# Fitting an antibody to a HypC-family chaperone

The surface covered in this study is a patch where helices, strands and loops meet, on a HypC/HybG/HupF family hydrogenase formation chaperone from Alphaproteobacteria. The binder is an antibody Fv, with a heavy chain (HC) and a light chain (LC).

Target sequence: MCIAVPAEVVSSDGMTALVDVYGDRFRVDLTMMSEQVAPGDFLAVQARRFAVTKIAREEAEAARAFFEDIFPELAARVRGAGIEPAP

Starting antibody: VH: QVQLVQSGAEVKKPGSSVKVSCKTSGGSISDYHYNWVRQAPGQGPEWMGRVFPKDGKTNYAQKFQGRITITADKSTSTAYMELSSLTSEDTAIYYCARSDDIDLAIIFDYWGQGTLVTVSS VL: QSVLTQPPSASGTPGQRVTISCSGSSSNWFLFIVNWYQHLPGTAPKLLMSSDGDRASGVPARFSGSKSGTSASLAISGLRSEDEADYYCASVDYRLRAWVFGGGTKLTVL

Backbone model:
Amino acid sequence: MCIAVPAEVVSSDGMTALVDVYGDRFRVDLTMMSEQVAPGDFLAVQARRFAVTKIAREEAEAARAFFEDIFPELAARVRGAGIEPAP
Amino acid sequence: QVQLVQSGAEVKKPGSSVKVSCKTSGGSISDYHYNWVRQAPGQGPEWMGRVFPKDGKTNYAQKFQGRITITADKSTSTAYMELSSLTSEDTAIYYCARSDDIDLAIIFDYWGQGTLVTVSS
Amino acid sequence: QSVLTQPPSASGTPGQRVTISCSGSSSNWFLFIVNWYQHLPGTAPKLLMSSDGDRASGVPARFSGSKSGTSASLAISGLRSEDEADYYCASVDYRLRAWVFGGGTKLTVL
Repeated sequence: MCIAVPAEVVSSDGMTALVDVYGDRFRVDLTMMSEQVAPGDFLAVQARRFAVTKIAREEAEAARAFFEDIFPELAARVRGAGIEPAP
Repeated sequence: QVQLVQSGAEVKKPGSSVKVSCKTSGGSISDYHYNWVRQAPGQGPEWMGRVFPKDGKTNYAQKFQGRITITADKSTSTAYMELSSLTSEDTAIYYCARSDDIDLAIIFDYWGQGTLVTVSS
Repeated sequence: QSVLTQPPSASGTPGQRVTISCSGSSSNWFLFIVNWYQHLPGTAPKLLMSSDGDRASGVPARFSGSKSGTSASLAISGLRSEDEADYYCASVDYRLRAWVFGGGTKLTVL
């Protein structure tokens, strides 16, 4: 599945960012990004692991509202579908 | 084996309403979204709305808001679409289509055979 | 007045490769989800390709899909007369809060 979801940057160390997706927080890899990220930025995140691109705030907010209202099942599955590797 | 079987063709007068049925088999109706899509002659498909029978929640395209009602009857495994205040522009083939997987809820994997609705005076 | 733009027609001869384009906007392509449907007149539309080129069950491997930015393409290699049909792309538009389709491409096999 190649669905990317909007994620808000909470903090960043330059190599990774802590992001918020529907209230769930996790770290994502920034190494594929061509832009620096800052708290409050929105990113397209795949597989709960990889930031793909920066998203305009208005676009990210509209998409999040749509997913929260129209696709709650998809949003919940995307939140859980990025299975973290076993330690 | 999934099948979606729709009610037969209808001829309607302007200003009236039509209600099309879509009976499903081959799975629980509660686990799937049921979408209604129409196709007018010479036009591409147009999504009208959907229902999730598990909780009865609906979403309608803005164009049809106020004159469309989509429902489901779990006891008969049947979804319904009712369109009111018909005009000649509503002449089309009406399809029901199922989204059968939450990961793929945006994918219409099975479609009914279509119901021709003709609106003429 | 479809939200997604497709060429109204395409053609090829048997054995050729043809592509059918589909163009949208950021509101339909934000999540990069594009589905393709094949429609033979008189029948229900049939799911052909989903998401990032996943073929539906029973669809030959000569059908493939790709996408980049706000554009997507369906490619048919080894064109056969049975591929003559209407082809529709579909996506989700989060501003319209709706599923949206292209206007369709009529493929003729010469």

Every structure and outcome here is computed, with nothing measured at the bench. Each candidate adds mutations to the parent sequence, meaning the best design so far. Numbering is sequential along each chain. Antibody residues carry an HC or LC label, and unlabelled residues belong to the target.

## Candidate 1

Q: The starting antibody has no dependable modelled position on the target, so its contacts are unknown. Would a variant with HC R50I/A105Q and LC R95N outcompete it?

A: No, it is predicted to lose. Removing these arginines and enlarging an alanine leaves the placement unresolved, so no contacts explain the result.

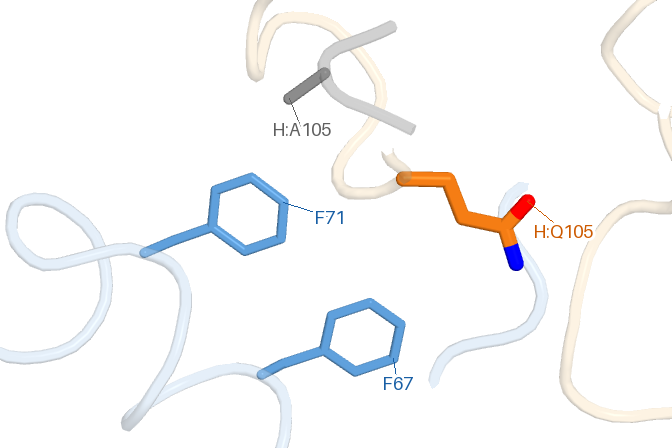
HC A105Q near target Phe67 and Phe71, with the old binder overlaid on the new pose; close-ups show old side chains in gray, new ones in orange and target residues in blue. In every panel, a dashed line is a polar contact in that particular model; the text follows the consensus of the predictions, so the two can differ.

## Candidate 2

Q: LC F30I/D52Y/R97E changes a residue in each light-chain binding loop, none with known contacts. True or false: the antibody now binds less well?

A: True, according to the prediction. The model again cannot place it reliably, and the parent sequence stays.

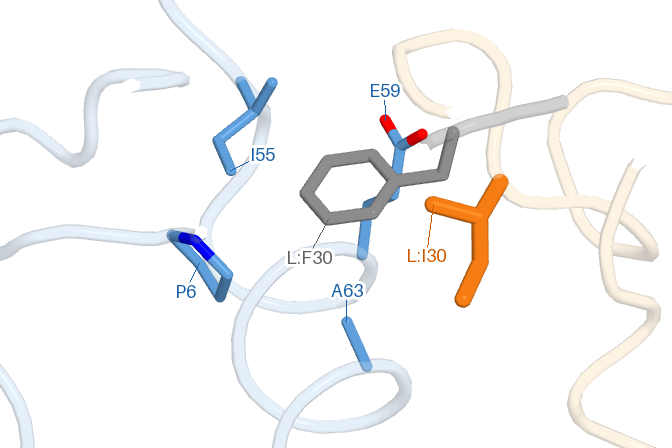
LC F30I near target Pro6, Ile55, Glu59 and Ala63.

## Candidate 3

Q: HC D103E and LC F30G/Y94E lengthen an acid and remove two aromatic rings, all without established partners. Does the antibody become less sticky?

A: Yes, it is predicted to be less sticky. Losing the rings may cost packing surface, but with no reliable pose that is a guess.

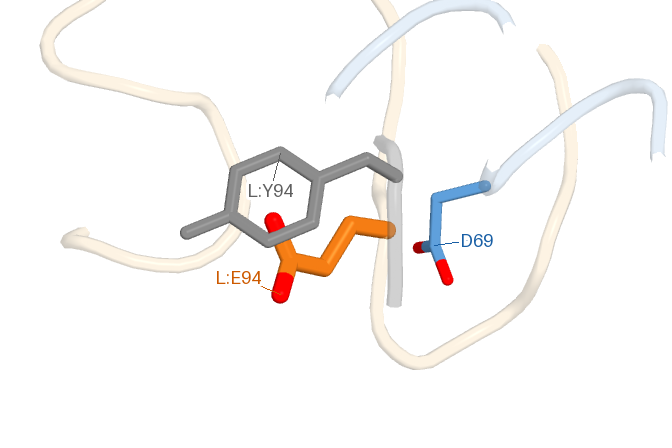
LC Y94E near target Asp69, with the old binder overlaid on the new pose.

## Candidate 4

Q: HC I102E/A105P and LC R97H alter both CDR3 loops of the still unplaced antibody. Would this be a step backward?

A: No, it is a predicted step forward, and a credible pose emerges. HC Glu102 makes a backbone hydrogen bond with Arg77, and HC Pro105 rests against Phe71. LC His97 lies against Phe66, Asp69 and Ile70, hydrogen-bonding to Asp69.

Proline may stiffen its loop, while histidine offers a flat ring and polar atoms to a mixed surface. Their separate contributions are unknown, and all three mutations enter the parent sequence.

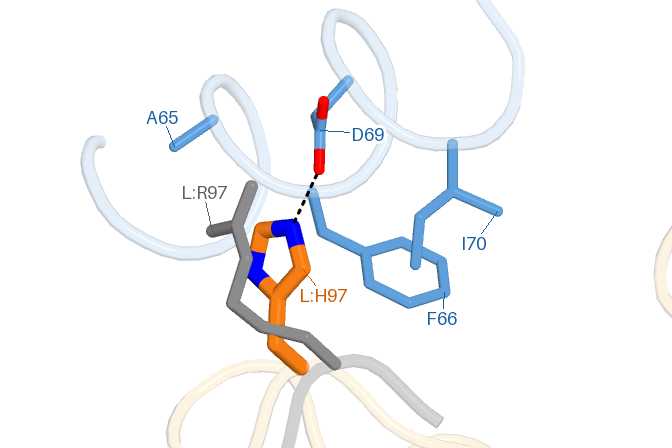
LC R97H near target Ala65, Phe66, Asp69 and Ile70.

## Candidate 5

Q: LC Ser26 grazes Glu59, LC Phe30 contacts Ile55, Glu59 and Ala63, and LC Ser51 sits against Met1. Would LC S26N/F30Y/S51G hurt the grip?

A: No, predicted binding holds about steady. LC Asn26 still grazes Glu59, LC Tyr30 moves to Val52 and Thr53, and LC Gly51 keeps only a faint touch on Met1. Nearby, LC Leu31 trades Phe67 for Ile55. The exchanges may roughly cancel, and the parent sequence is retained.

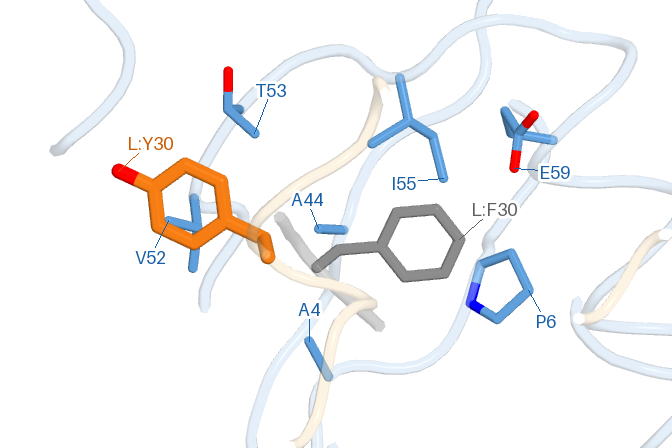
LC F30Y near target Ala44, Val52, Thr53, Ile55 and Glu59.

## Candidate 6

Q: HC Ile107 has no consistent target contact, and LC Asn28 only brushes Glu59. Would HC I107L with LC N28R outcompete the parent sequence?

A: No, it would plausibly lose, and the modelled pose becomes unreliable. An arginine near a glutamate looks attractive on paper, but the old contacts do not reveal why this pair fares worse.

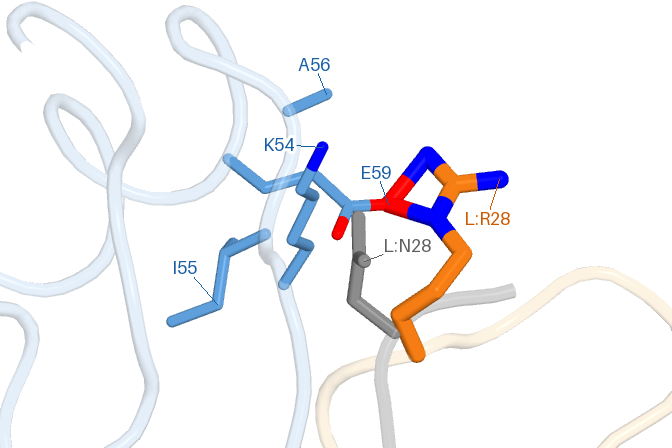
LC N28R near target Lys54, Ile55, Ala56 and Glu59.

## Candidate 7

Q: HC Asp103 forms a salt bridge with Arg77, while HC Ile107 lacks a regular partner. True or false: HC D103E/I107D weakens binding?

A: False; predicted binding improves. HC Glu103 now lies against Glu73, and HC Asp107 makes no lasting contact. Across the interface, LC Leu31 gains Phe66 while LC Phe30 loses Glu59.

These contacts offer no clear explanation, though the loop may seat the antibody differently. Both mutations are kept. HC D103E also appeared in losing candidate 3, a reminder that each outcome belongs to a whole combination.

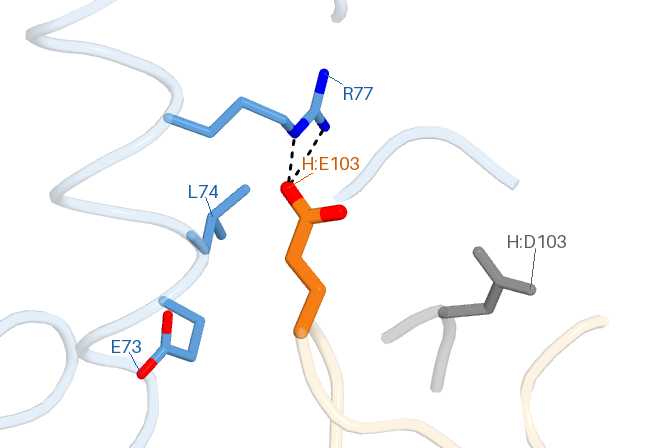
HC D103E near target Glu73, Leu74 and Arg77, with the old binder overlaid on the new pose.

## Candidate 8

Q: HC Leu104 contacts Ile3 and Phe71, and LC Phe30 covers Ala44, Ile55 and Ala63. Do HC L104P and LC F30Y make the antibody less sticky?

A: Yes, the model expects weaker binding. HC Pro104 keeps Phe71 but swaps Ile3 for Met1, and LC Tyr30 merely skims Ala4. LC Leu31 loses Phe66, although LC Arg95 gains packing against Glu59. Thinner hydrophobic coverage is a likely cause, but either mutation could be responsible.

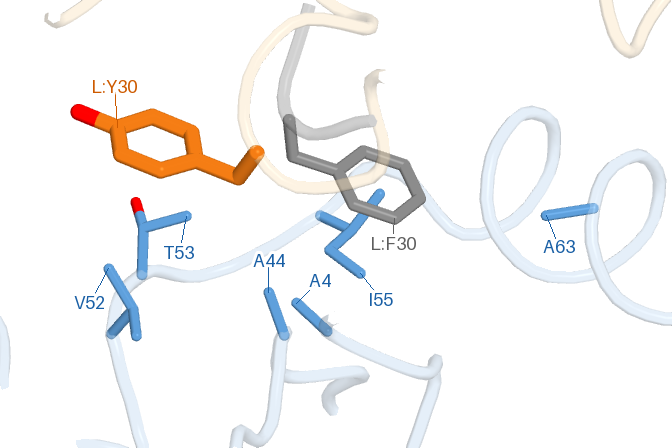
LC F30Y near target Ala4, Ala44, Ile55 and Ala63.

## Candidate 9

Q: HC Glu102 sits near the like-charged Glu73. LC Phe30 covers Ala44, Ile55 and Ala63, and LC Leu31 meets Ile3, Phe66 and Phe67. Would HC E102D with LC F30W/L31F be a step backward?

A: Yes, predicted binding worsens. HC Asp102 makes a backbone hydrogen bond with Arg77, LC Trp30 contacts Ala44, Thr53 and Ile55, and LC Phe31 shifts to Pro6 and Ala63. LC Trp29 gains Val52, and LC Trp99 picks up Phe71 as HC Leu104 loses it. The rearrangement may cost more than it adds, since LC position 31 abandons its hydrophobic partners.

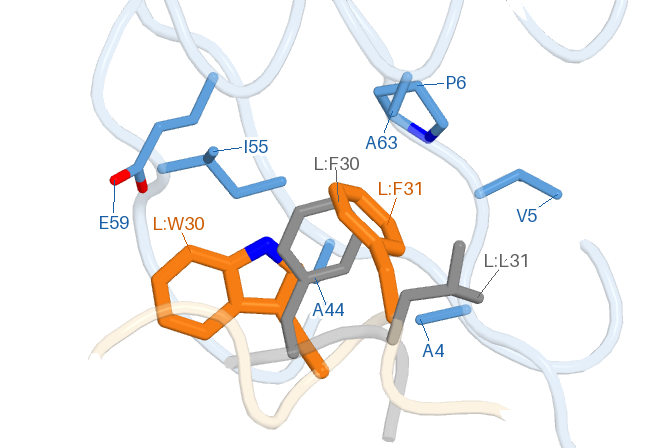
LC F30W/L31F near target Pro6, Ala44, Ile55 and Ala63.

## Candidate 10

Q: HC His33 has no stable contact, HC Glu102 is close to Glu73, and LC Leu31 meets Ile3, Phe66 and Phe67. Would HC H33Y/E102D with LC L31F hurt the grip?

A: No, binding is expected to stay about level. HC Tyr33 grazes Pro72, and HC Asp102 grazes Glu73. LC Phe31 holds Ile3 and Phe66 but exchanges Phe67 for Ala63, while LC Ile33 loses Ile3. Any relief of charge repulsion may be offset by lost packing. The parent sequence stands.

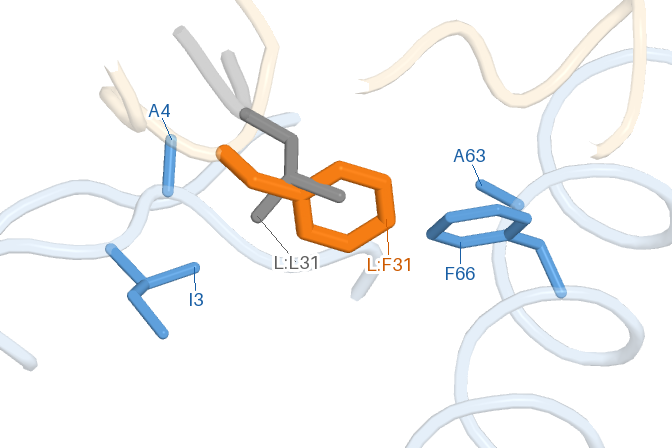
LC L31F near target Ile3, Ala4, Ala63 and Phe66, with the old binder overlaid on the new pose.

## Candidate 11

Q: HC His33 still lacks a partner, LC Phe30 covers Ala44, Ile55 and Ala63, and LC Leu31 meets Ile3, Phe66 and Phe67. Would HC H33Y with LC F30W/L31F outcompete the parent sequence?

A: Yes, it is predicted to win. LC Trp30 keeps the old contacts and adds Ala4 and Thr53. LC Phe31 retains Ile3, Phe66 and Phe67, and HC Tyr33 brushes Pro72.

Here the larger rings seem to extend coverage without giving any up. The same pair lost in candidate 9, with aspartate at HC 102 and histidine at HC 33, so context evidently matters. All three mutations carry forward.

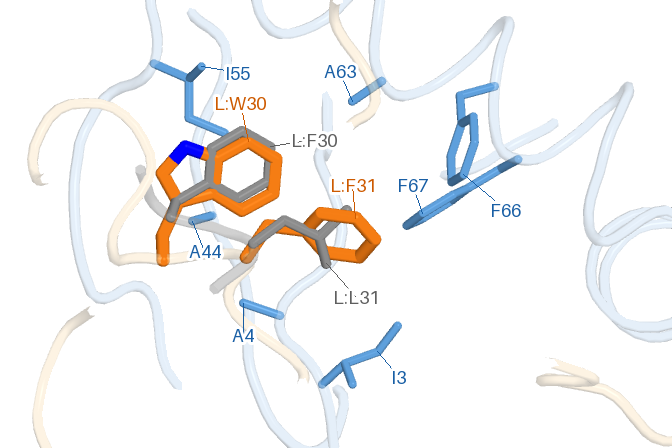
LC F30W/L31F near target Ile3, Ala4, Ala44, Ile55, Ala63, Phe66 and Phe67.

## Candidate 12

Q: LC Arg95 forms a salt bridge with Glu59, and LC Ala98 lightly touches Phe66. True or false: LC R95L/A98F binds less well?

A: True, in the model. LC Leu95 only skims Ala62, and LC Phe98 finds no regular partner. HC Glu102 gains a salt bridge with Arg77 but also approaches Glu73. Packing is lost between HC Glu103 and Leu74, HC Leu104 and Phe71, and LC Phe31 and Ile3. Giving up the charge pair with Glu59 plausibly contributes, and the added bulk supplies no replacement.

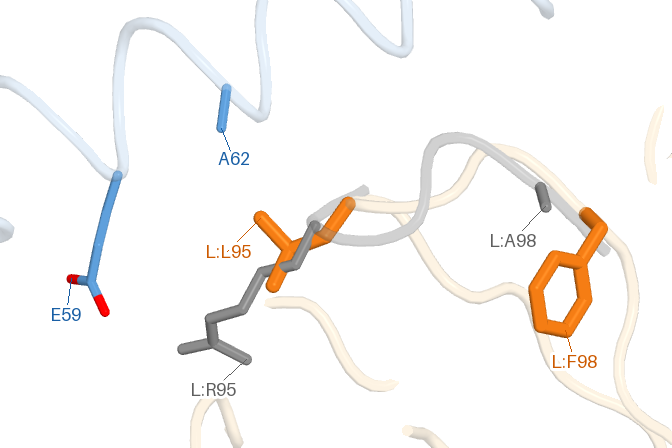
LC R95L/A98F with target Glu59 and Ala62.

## Candidate 13

Q: LC Trp30 spans Ala4, Ala44, Thr53, Ile55 and Ala63, and LC Trp99 rests on Ile70. Does LC W30Y/W99E make the antibody less sticky?

A: Yes, predicted binding falls sharply, and no reliable pose remains. Tyrosine offers less surface than tryptophan, and glutamate is a poor partner for isoleucine. Either change could be behind the loss.

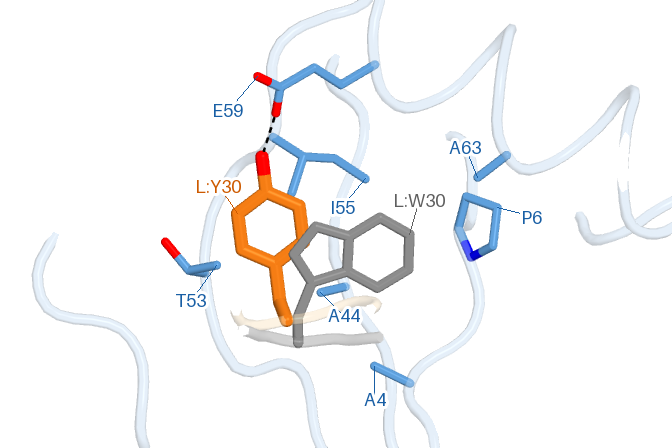
LC W30Y near target Ala4, Ala44, Thr53, Ile55 and Ala63.

## Candidate 14

Q: HC Leu104 contacts Ile3 and Phe71. LC Tyr94 lies along Glu59, Ala62, Ala63 and Phe66, hydrogen-bonding to Glu59. Would HC L104V with LC Y94N be a step backward?

A: Yes, a large one in the prediction, leaving the placement uncertain. Both replacements are shorter. Valine may fall short of leucine's partners, and asparagine cannot reproduce a ring lying along a helix.

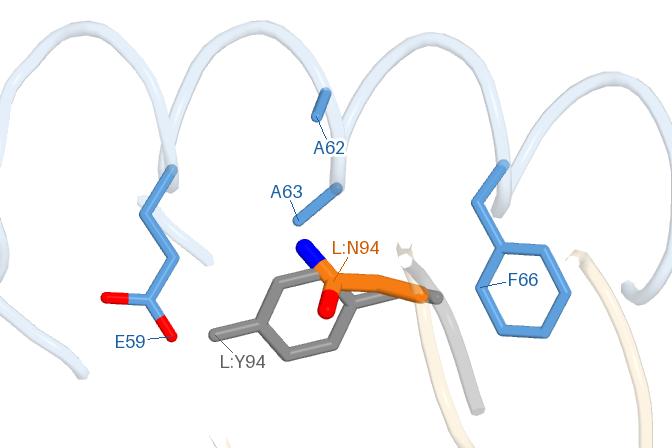
LC Y94N near target Glu59, Ala62, Ala63 and Phe66.

## Candidate 15

Q: HC Ser99 has no persistent target contact, and LC Ile33 touches Ile3. Would HC S99A with LC I33L hurt the grip?

A: No, the predicted grip improves, and both mutations are kept. LC Leu33 reaches Met1 as well as Ile3, and LC Arg95 gains packing against Glu59. Leucine's different branching may suit the target's hydrophobic N-terminus. HC Ala99 still makes no consistent contact, though it could help indirectly.

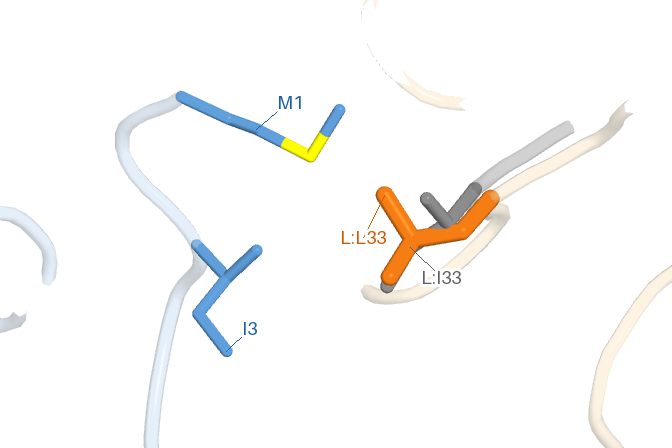
LC I33L near target Met1 and Ile3.

## The resulting antibody

Candidate 15 is the best overall, carrying HC H33Y/S99A/I102E/D103E/A105P/I107D and LC F30W/L31F/I33L/R97H. It is predicted to bind far better than the start, with moderate confidence in the modelled interface.

Final sequence: VH: QVQLVQSGAEVKKPGSSVKVSCKTSGGSISDYYYNWVRQAPGQGPEWMGRVFPKDGKTNYAQKFQGRITITADKSTSTAYMELSSLTSEDTAIYYCARADDEELPIDFDYWGQGTLVTVSS VL: QSVLTQPPSASGTPGQRVTISCSGSSSNWWFFLVNWYQHLPGTAPKLLMSSDGDRASGVPARFSGSKSGTSASLAISGLRSEDEADYYCASVDYRLHAWVFGGGTKLTVL

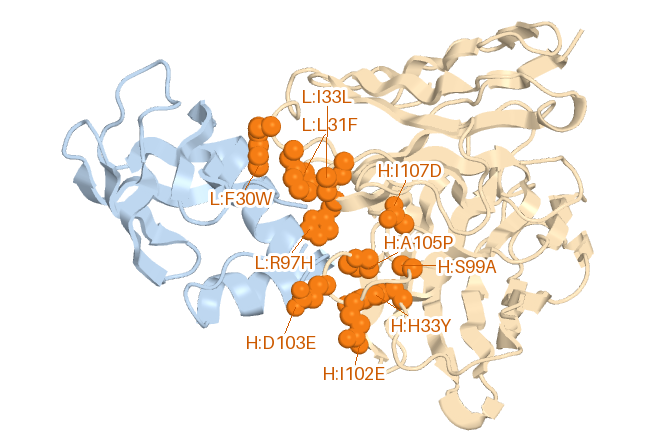
The final complex, with the target in pale blue, the antibody in pale orange and side chains that differ from the start as orange spheres.

## What this target wants

The predictions favor broad hydrophobic coverage, much of it from CDR-L1. LC Trp30 spreads across Ala4, Pro6, Ala44, Thr53, Ile55 and Ala63, with LC Trp29 beside it on Val52 and Thr53. LC Phe31 meets Ile3, Phe66 and Phe67, and LC Leu33 covers Met1 and Ile3. HC Leu104, HC Pro105 and HC Ile106 gather around Phe71.

Along the helical surface, the models favor rings backed by polar partners. LC Tyr94 and LC His97 both pack against Phe66 while hydrogen-bonding to Glu59 and Asp69, respectively, and LC Trp99 and HC Arg50 cover Ile70. Salt bridges join LC Arg95 to Glu59, HC Lys57 to Asp69 and HC Glu103 to Arg77, though none was tested alone.

The predictions argue against shrinking HC Leu104, LC Trp30 or LC Tyr94, putting an acid in place of LC Trp99, or removing the positive charge at LC 95. Those warnings come from combined mutations, so individual blame is uncertain. Larger side chains look most useful when they add coverage while the existing hydrophobic contacts stay in place.